The target is the bifunctional protein PyrR.

Target sequence: MSLPNPAELLPRMASDLRAHLAERGIERPRFVGIHTGGIWVAEALLRELGNQEPLGTLDVSFYRDDFTQNGLHPQVRPSALPFEIDGQHLVLVDDVLMSGRTIRAALNELFDYGRPASVTLVCLLDLNARELPIRPDVVGQTLSLGRDERVKLVGPAPLALERKVLSSAS

Starting minibinder sequence: NELTEAEKKVLEMFAFLKDLKKIAKGFEKLIVKTGIMTEAMKAFFEFYEEQIKEYNEEYEKLEEER

In silico complex, binder last:
């Protein structure tokens, strides 16, 4: 299956998100992007929506329960939430939804800051490989990859998807 | 499952970052609620970002050696 062009998905995703929020009476959503691809997708969505509110960012490396081969964690990035979380309607953005564990980690991180009124999940891709009851409210495209395949979002400009075949190297 | 001394150092740096992140979250929540960022908070955020940079550099060195 060929990989979609993110630029072609984003306008529809923005339209779908606008409709989703309107149906729920959400007038001032606060956007939060998950490092790093989620931030790029969130920035693109905000441009499509004409929304100039500040974007929050999350790094979820501290909530991962898996390690690299030697128990090391990947790179760490600072989180920044320039708005209150309590009572807010959040739009949480990630690039690729696979198992759902990254989203669980992001929710853990968000709830440390406060108790949102709602969280709408937006993902560029859904790999249809959920291991948790976590499903996007807005998705660019759902697609399935082979067991030894991965997909990576490259950016920030332009956004592009690259297919990777897992190597036998550890 | 034995870790090298370099690997132990990186894990200790990561654990330290976890503790710093708790402080950073507290300051961020307070700044959002009050609109006040003190000089001590600014110094802390600069220190925190420097520690992140040092960790990432040490992590990259280990990944290159693998």
């Amino acid at each position: 299956m060929s990989l979609p062009n993110p630029a072609e998905l984003l306008p529809r995703m923005a339209s779908d998100l606008r409709a989703h929020l309107a149906e729920r009476g959400i007038e001032r959503p606060r956007f939060v992007g998950i490092h790093t691809g989620g931030i790029w997708v969130a920035e693109a969505l905000l441009r499509e929506l004409g929304n100039q509110e500040p974007l929050g960012t999350l790094d979820v490396s501290f909530y991962r329960d898996d390690f690299t081969q030697n128990g090391l964690h990947p790179q760490v990035r600072p989180s920044a939430l320039p708005f209150e979380i309590d009572g807010q309607h959040l739009v949480l953005v990630d690039d690729v939804l696979m198992s759902g564990r990254t989203i669980r980690a992001a929710l853990n991180e968000l709830f440390d800051y406060g108790r949102p009124a709602s969280v709408t999940l937006v993902c560029l891709l859904d790999l249809n490989a959920r291991e948790l009851p976590i499903r996007p409210d807005v998705v660019g495209q759902t697609l399935s990859l082979g067991r030894d395949e991965r997909v990576k979002l490259v950016g920030p400009a332009p956004l592009a998807l690259e297919r990777k075949v897992l190597s036998s190297a550890s | 499952n034995e870790l090298t001394e370099a690997e132990k150092k990186v894990l200790e740096m990561f654990a330290f970052l976890k503790d710093l992140k708790k402080i950073a979250k507290g300051f961020e929540k307070l700044i959002v609620k009050t609109g006040i960022m003190t000089e001590a908070m600014k110094a802390f955020f600069e220190f925190y970002e420097e520690q992140i940079k040092e960790y990432n550099e040490e992590y990259e060195k280990l990944e290159e050696e693998r």

All structures and binding effects described here were predicted by computer, and none was measured in a lab.

The first variant combined Lys33→Met in the binder's first helix with Asn56→Arg in its second. Lys33 only grazed the target's Glu84, while Asn56 lay against target Gln75 and hydrogen-bonded to the backbone of target Val76. The variant was predicted to bind more weakly than the start, which remained the working design. It could not be placed reliably on PyrR, so there were no contacts to explain the loss.

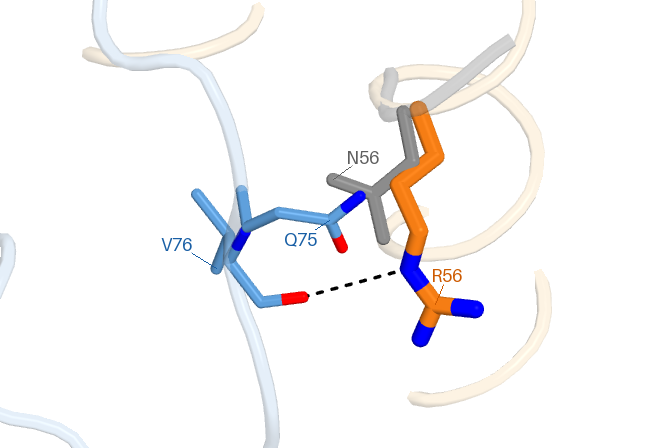
Asn56→Arg near target Gln75 and Val76, with the old side chain in gray, the new one in orange and target residues in blue. Throughout, dashed lines are the polar contacts of just the one model drawn; some don't hold up in repeat predictions, and the text doesn't count them.

Lys21→His changed a first-helix lysine that touched PyrR's Phe62, formed a salt bridge with its Glu109 and hydrogen-bonded to its Asp59 backbone. With histidine in place, the binder appeared to match the working design in predicted binding, and the mutation was set aside. His21 still touched Phe62 and hydrogen-bonded to Glu109, perhaps making up for the bonds it lost.

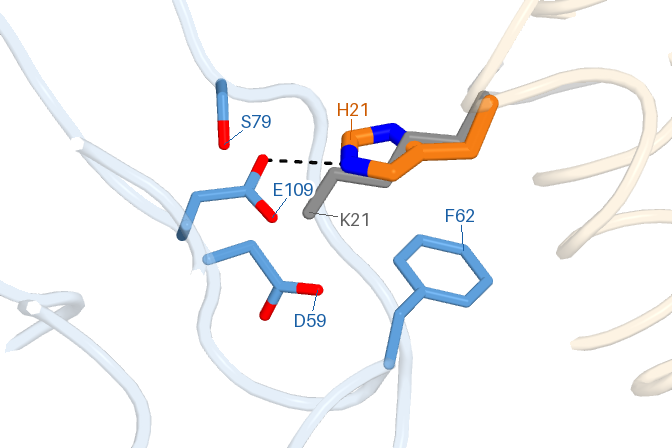
Lys21→His beside target Asp59, Phe62 and Glu109.

One helical turn along, Lys25→Ile replaced a lysine that rested on target Asp112 and Tyr113 and formed salt bridges with target Glu109 and Asp112. The swap gave a far stronger predicted binder, which became the working design. Ile25 gave up both salt bridges but stayed against Asp112 and Tyr113. A nonpolar side chain probably suited the tyrosine ring better, since salt bridges do not always repay the cost of stripping water from a charge.

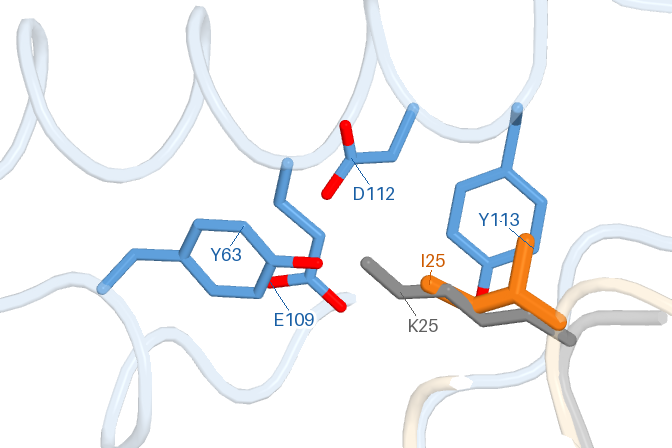
Lys25→Ile beside target Glu109, Asp112 and Tyr113.

In the second helix, Tyr59→Val removed a ring that leaned on the target's His73 and Pro74. With valine introduced, binding was predicted to improve, and the mutation was kept. Val59 touched only His73, while the binder's Tyr55 gained a hydrogen bond to the Pro74 backbone. Removing the bulky ring may have let this target loop settle differently against the helix.

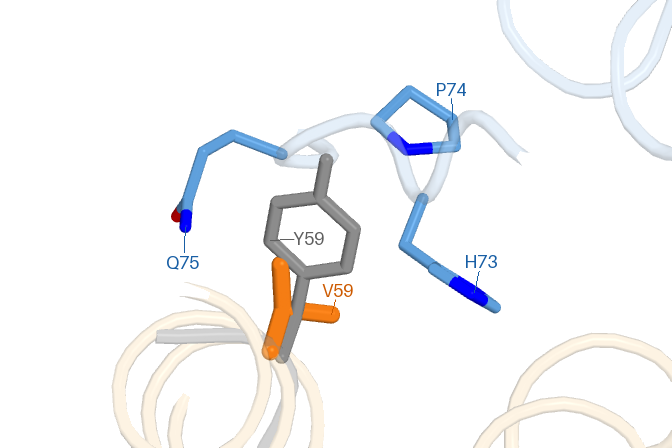
Tyr59→Val near target His73, Pro74 and Gln75.

Val59→Glu then put a charge in place of that valine beside target His73. Computed binding held steady, and valine stayed. Glu59 traded the His73 contact for a hydrogen bond to target Gln75, apparently an even exchange.

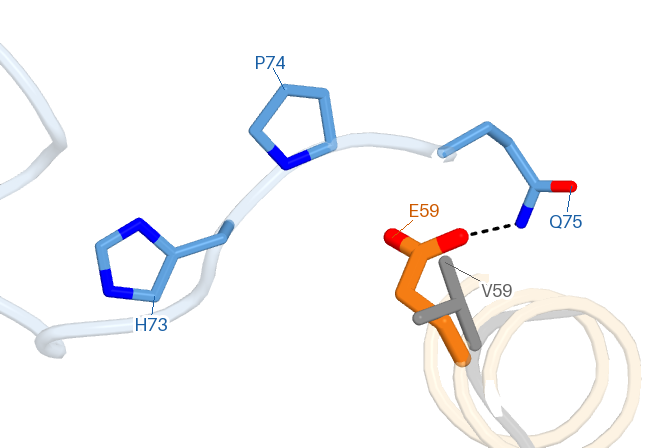
Val59→Glu near target His73, Pro74 and Gln75.

Tyr55→Asp and Glu60→Lys came together in the second helix. Tyr55 rested on target Val76 and bonded to the target's Pro74 backbone, whereas Glu60 just brushed target Gln75. This variant was expected to bind far more weakly than the working design and was dropped. No dependable bound structure emerged. Losing the tyrosine's contacts was a plausible cause, though the charge reversal could also have mattered.

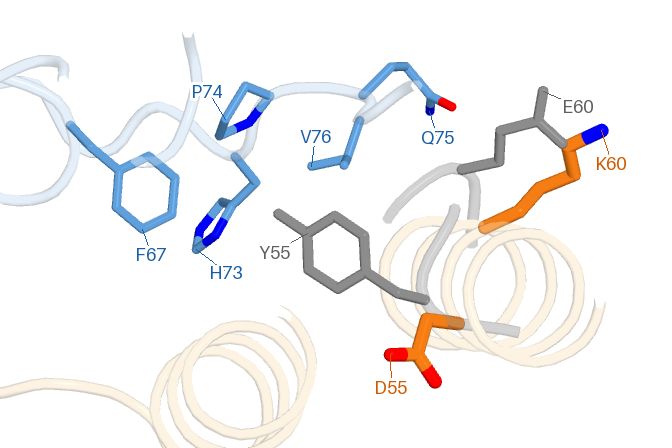
Tyr55→Asp and Glu60→Lys, laid onto the earlier design's pose, near target Pro74, Gln75 and Val76.

Asn56→Leu replaced the binder amide that touched target Gln75 and bonded to the backbone of target Val76. With leucine there, the binder was predicted to underperform the working design, so asparagine remained. Leu56 made only glancing contact with the target's His73, Pro74 and Val76, and neighboring binder Tyr55 lost its bond to Pro74. Leucine's side chain cannot form hydrogen bonds, which likely loosened the hold on this loop.

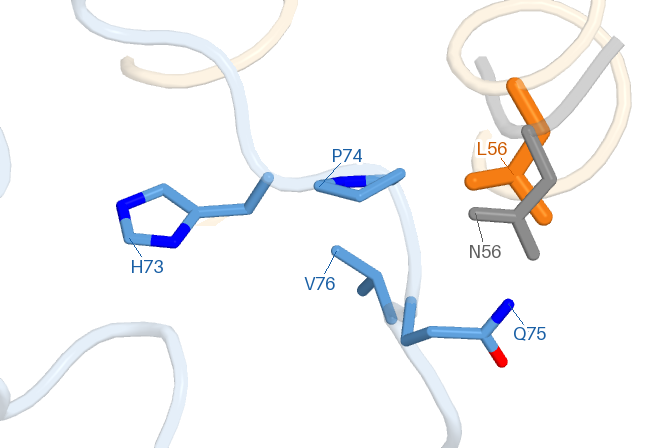
Asn56→Leu beside target His73, Pro74, Gln75 and Val76.

Lys21→His returned alongside Glu28→Gln, also in the first helix. Lys21 now contacted the target's Phe62, Ser79 and Glu109, and Glu28 touched and hydrogen-bonded to target Tyr113. Swapping in both produced a stronger predicted binder and a new working design. His21 sat against target Phe62 and Tyr63 and hydrogen-bonded to Tyr63 and Glu109, while Gln28 bonded to the backbone of target Ser79 and Leu81. Glutamine can donate hydrogen bonds as well as accept them, which may suit exposed backbone. Histidine alone had been neutral, but in an earlier design, so the credit belonged to the pair.

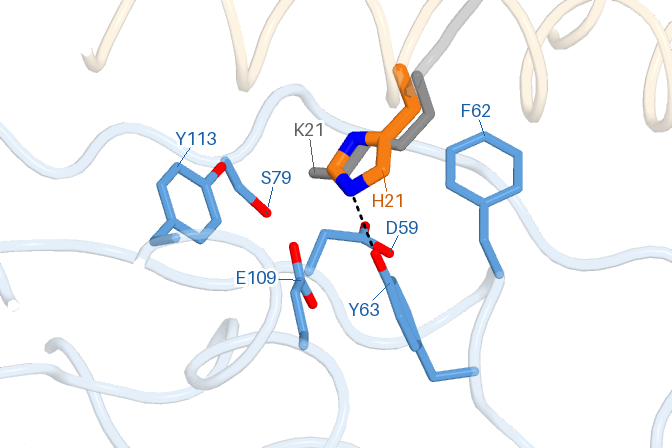
Lys21→His among target Phe62, Tyr63, Ser79 and Glu109.

Ile25→Trp enlarged the binder residue lying on target Asp112 and Tyr113. Once tryptophan was introduced, modelled binding weakened sharply, and isoleucine was retained. Trp25 reached the target's Leu58, Ser79, Leu81, Glu109 and Tyr113, but binder His21 lost its hold on target Tyr63. The large ring seemed to win its contacts by disturbing others.

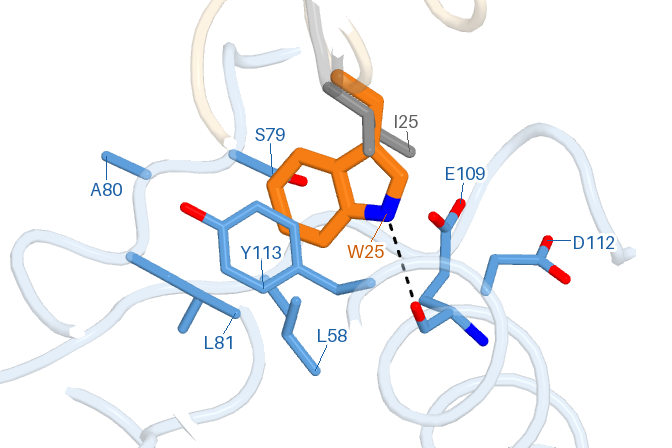
Ile25→Trp among target Leu58, Ser79, Leu81, Glu109 and Tyr113.

Leu11→Ile reshaped a side chain early in the first helix that rested on target His73. Predicted binding stayed level, and the mutation was not adopted. Ile11 scarcely reached His73, suggesting that this contact contributed little.

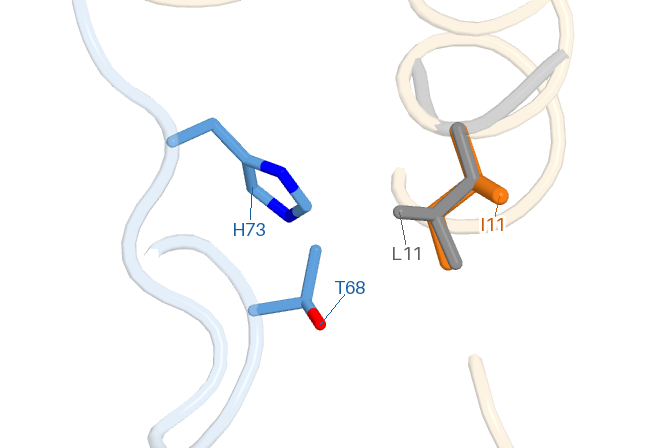
Leu11→Ile near target Thr68 and His73.

Leu11→His exchanged the same leucine, next to target His73, for a polar ring. The variant was expected to bind on par with the working design, which kept its leucine. His11 both touched and hydrogen-bonded to His73, but the new bond may have been worth no more than the bonds to water it replaced.

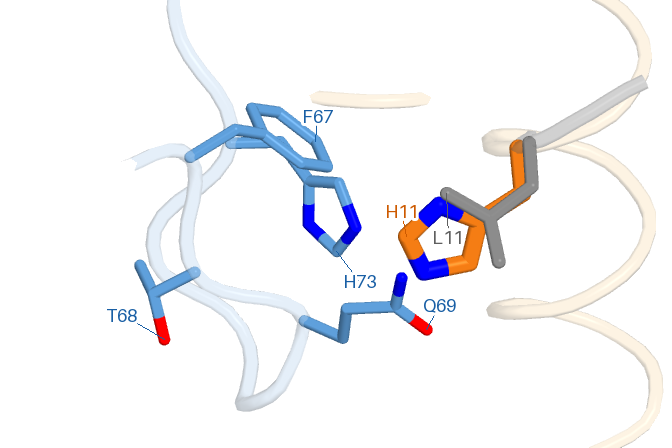
Leu11→His near target Phe67, Thr68 and His73.

Lys22→Gly and Ile25→Lys altered the middle of the first helix. Lys22 had a hydrogen bond to target Tyr63 and a salt bridge to target Asp112, and Ile25 lay on Asp112 and target Tyr113. With both mutations in place, predicted binding fell far short of the working design, and neither was kept. Gly22 made no lasting contact, Lys25 recovered its original salt bridges, and binder His21 parted from Tyr63. The restored charge, the lost Lys22 contacts and glycine's tendency to destabilize helices could all have contributed.

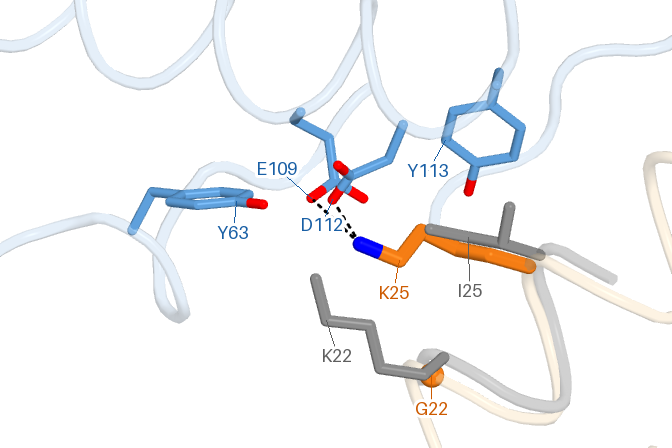
Ile25→Lys and Lys22→Gly beside target Tyr63, Glu109, Asp112 and Tyr113.

Ile52→Val trimmed a second-helix residue nestled against the target's Val76 and Pro78. After the swap, the modelled binder held on much like the working design, so Ile52 stayed. Valine reached both partners, and this nonpolar patch seemed to accept either branched side chain.

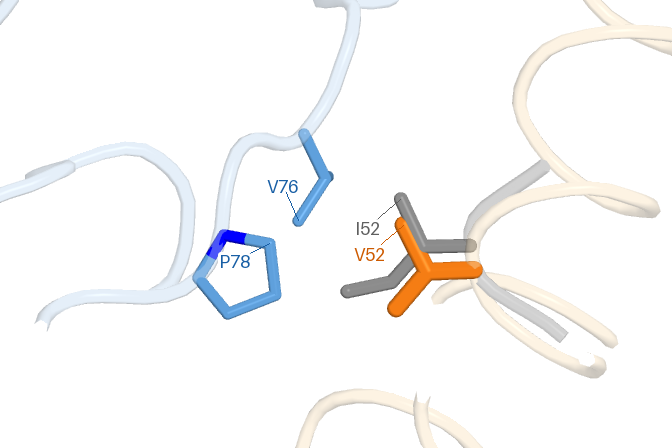
Ile52→Val against target Val76 and Pro78.

Lys33→Met was paired with Tyr55→Ile. Lys33 had no consistent partner on PyrR, while Tyr55 engaged the target's Val76 and Pro74 backbone. When both were introduced, computed binding weakened greatly, and the variant was discarded. Met33 merely skimmed target Glu84, and Ile55 hardly reached Val76 and made no bond to Pro74. The contacts pointed toward the lost tyrosine, although this variant did not separate the two mutations.

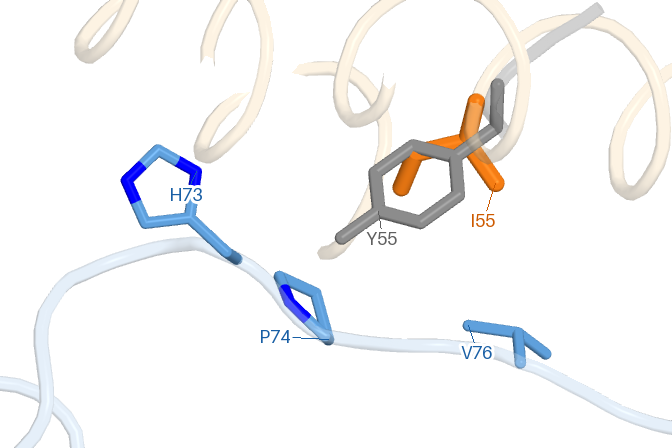
Tyr55→Ile near target His73, Pro74 and Val76.

Val59→Ser put a small polar residue where the binder's valine touched target His73. With serine, predicted binding was essentially unchanged, and valine again stayed. Ser59 hydrogen-bonded to the His73 backbone. Since valine, glutamate and serine fared alike, the earlier gain here probably came from removing tyrosine.

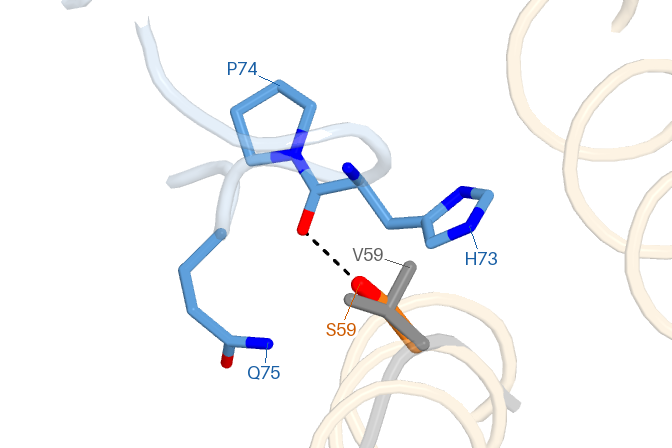
Val59→Ser near target His73, Pro74 and Gln75.

Ile25→Lys, this time alone, replaced the binder's isoleucine on target Asp112 and Tyr113. The variant was predicted to bind much more weakly than the working design and was rejected. Lys25 formed salt bridges with target Glu109 and Asp112, yet binder His21 again lost target Tyr63. Lysine was thus enough to cause a large drop without Gly22, possibly because its long, charged side chain was costly to bury and unsettled its neighbors.

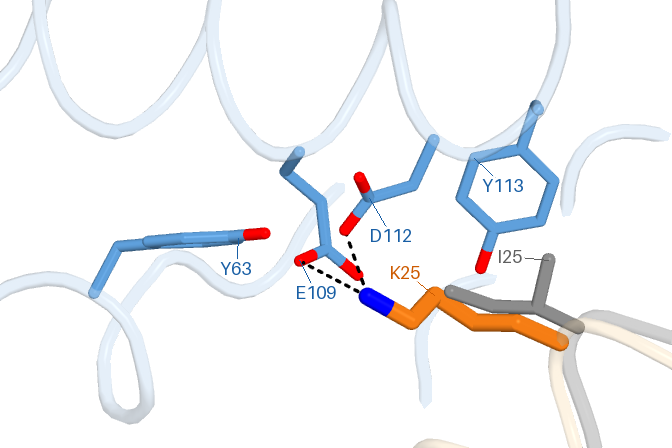
Ile25→Lys beside target Tyr63, Glu109, Asp112 and Tyr113.

Tyr55→Ala cut the binder side chain that met target Val76 and Pro74 down to a methyl group. With alanine in place, the binder trailed the working design by a wide margin in predicted binding, so tyrosine remained. Ala55 had no stable contact with PyrR, and binder Phe14 came away from target Ser61 and Phe62. This single mutation isolated the importance of Tyr55, whose ring and hydroxyl likely steadied the interface beyond its own partners.

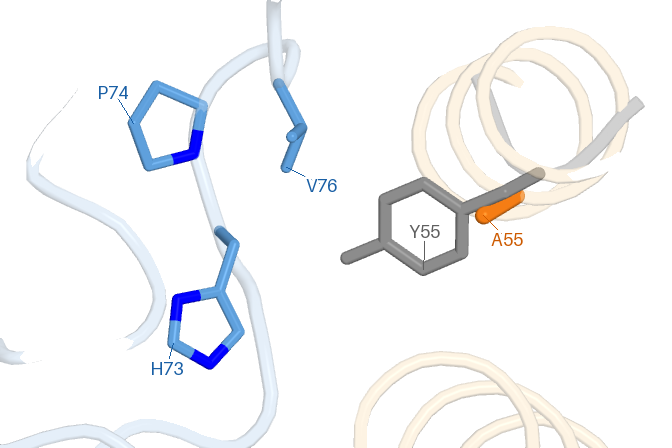
Tyr55→Ala near target His73, Pro74 and Val76.

Lys18→Leu changed a first-helix residue lying along target Phe62. The swap left predicted binding about equal to that of the working design and was not carried forward. Leu18 also lay on Phe62, suggesting that lysine's hydrocarbon stem already supplied what the ring needed.

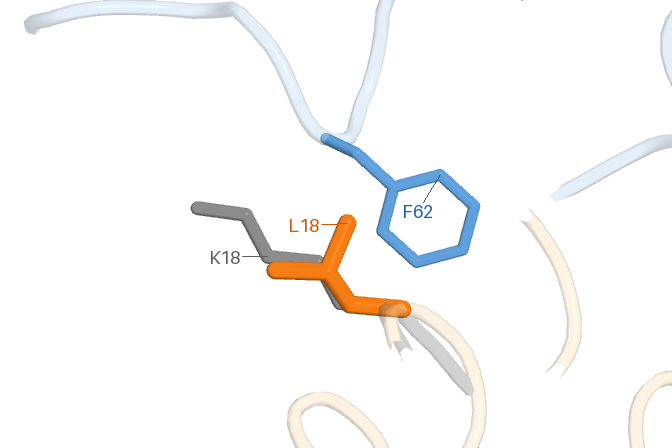
Lys18→Leu against target Phe62.

Val10→Tyr and Ile25→Phe added aromatic rings to the first helix, where Val10 touched target His73 and Ile25 touched target Asp112 and Tyr113. With the pair introduced, binding was predicted to weaken, and both were left out. Tyr10 met His73 and target Leu72, bonding to the latter's backbone. Phe25 spread across the target's Ser79, Leu81, Glu109 and Tyr113, while binder His21 lost its bond to Glu109. Crowding at position 25 would echo the tryptophan result, but Tyr10 could have shared the blame.

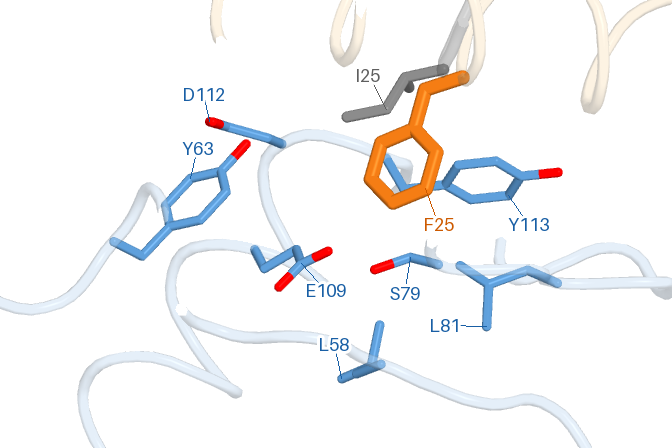
Ile25→Phe among target Ser79, Leu81, Glu109 and Tyr113.

The best design overall carried Lys21→His, Lys25→Ile, Glu28→Gln and Tyr59→Val. It was predicted to bind far better than the start, with a confidently modelled interface.

Final sequence: NELTEAEKKVLEMFAFLKDLHKIAIGFQKLIVKTGIMTEAMKAFFEFYEEQIKEYNEEVEKLEEER

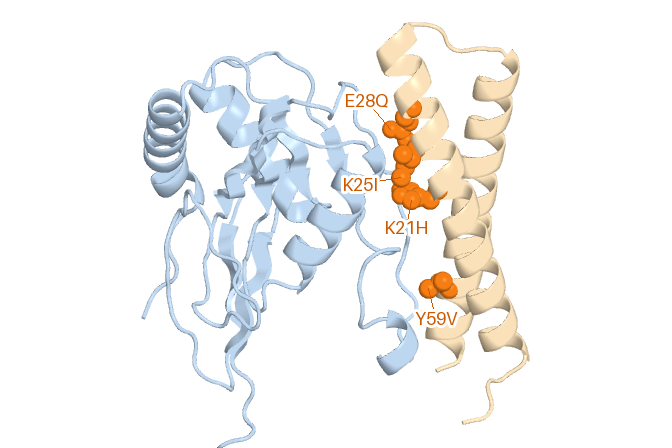
The final complex, with PyrR in pale blue, the binder in pale orange and the side chains that differ from the start as orange spheres.

On the binder's first helix, the predictions favored a medium-sized nonpolar residue, isoleucine, at position 25 against target Asp112 and Tyr113. They also favored His21 and Gln28 as a pair, the first bonding to target Tyr63 and Glu109 and the second to the target backbone at Ser79 and Leu81. On the second helix, they favored Tyr55 and Asn56, which combined close packing with hydrogen bonds to the target backbone at Pro74 and Val76, and a side chain smaller than tyrosine at position 59. Binder positions 11, 18 and 52 tolerated the substitutions tried.

The predictions argued against lysine or tryptophan at position 25, and less certainly phenylalanine, as well as against giving up Tyr55 or putting leucine at 56. Extra salt bridges and broader contact did not reliably improve predicted binding to PyrR, especially when neighboring hydrogen bonds were lost along the way.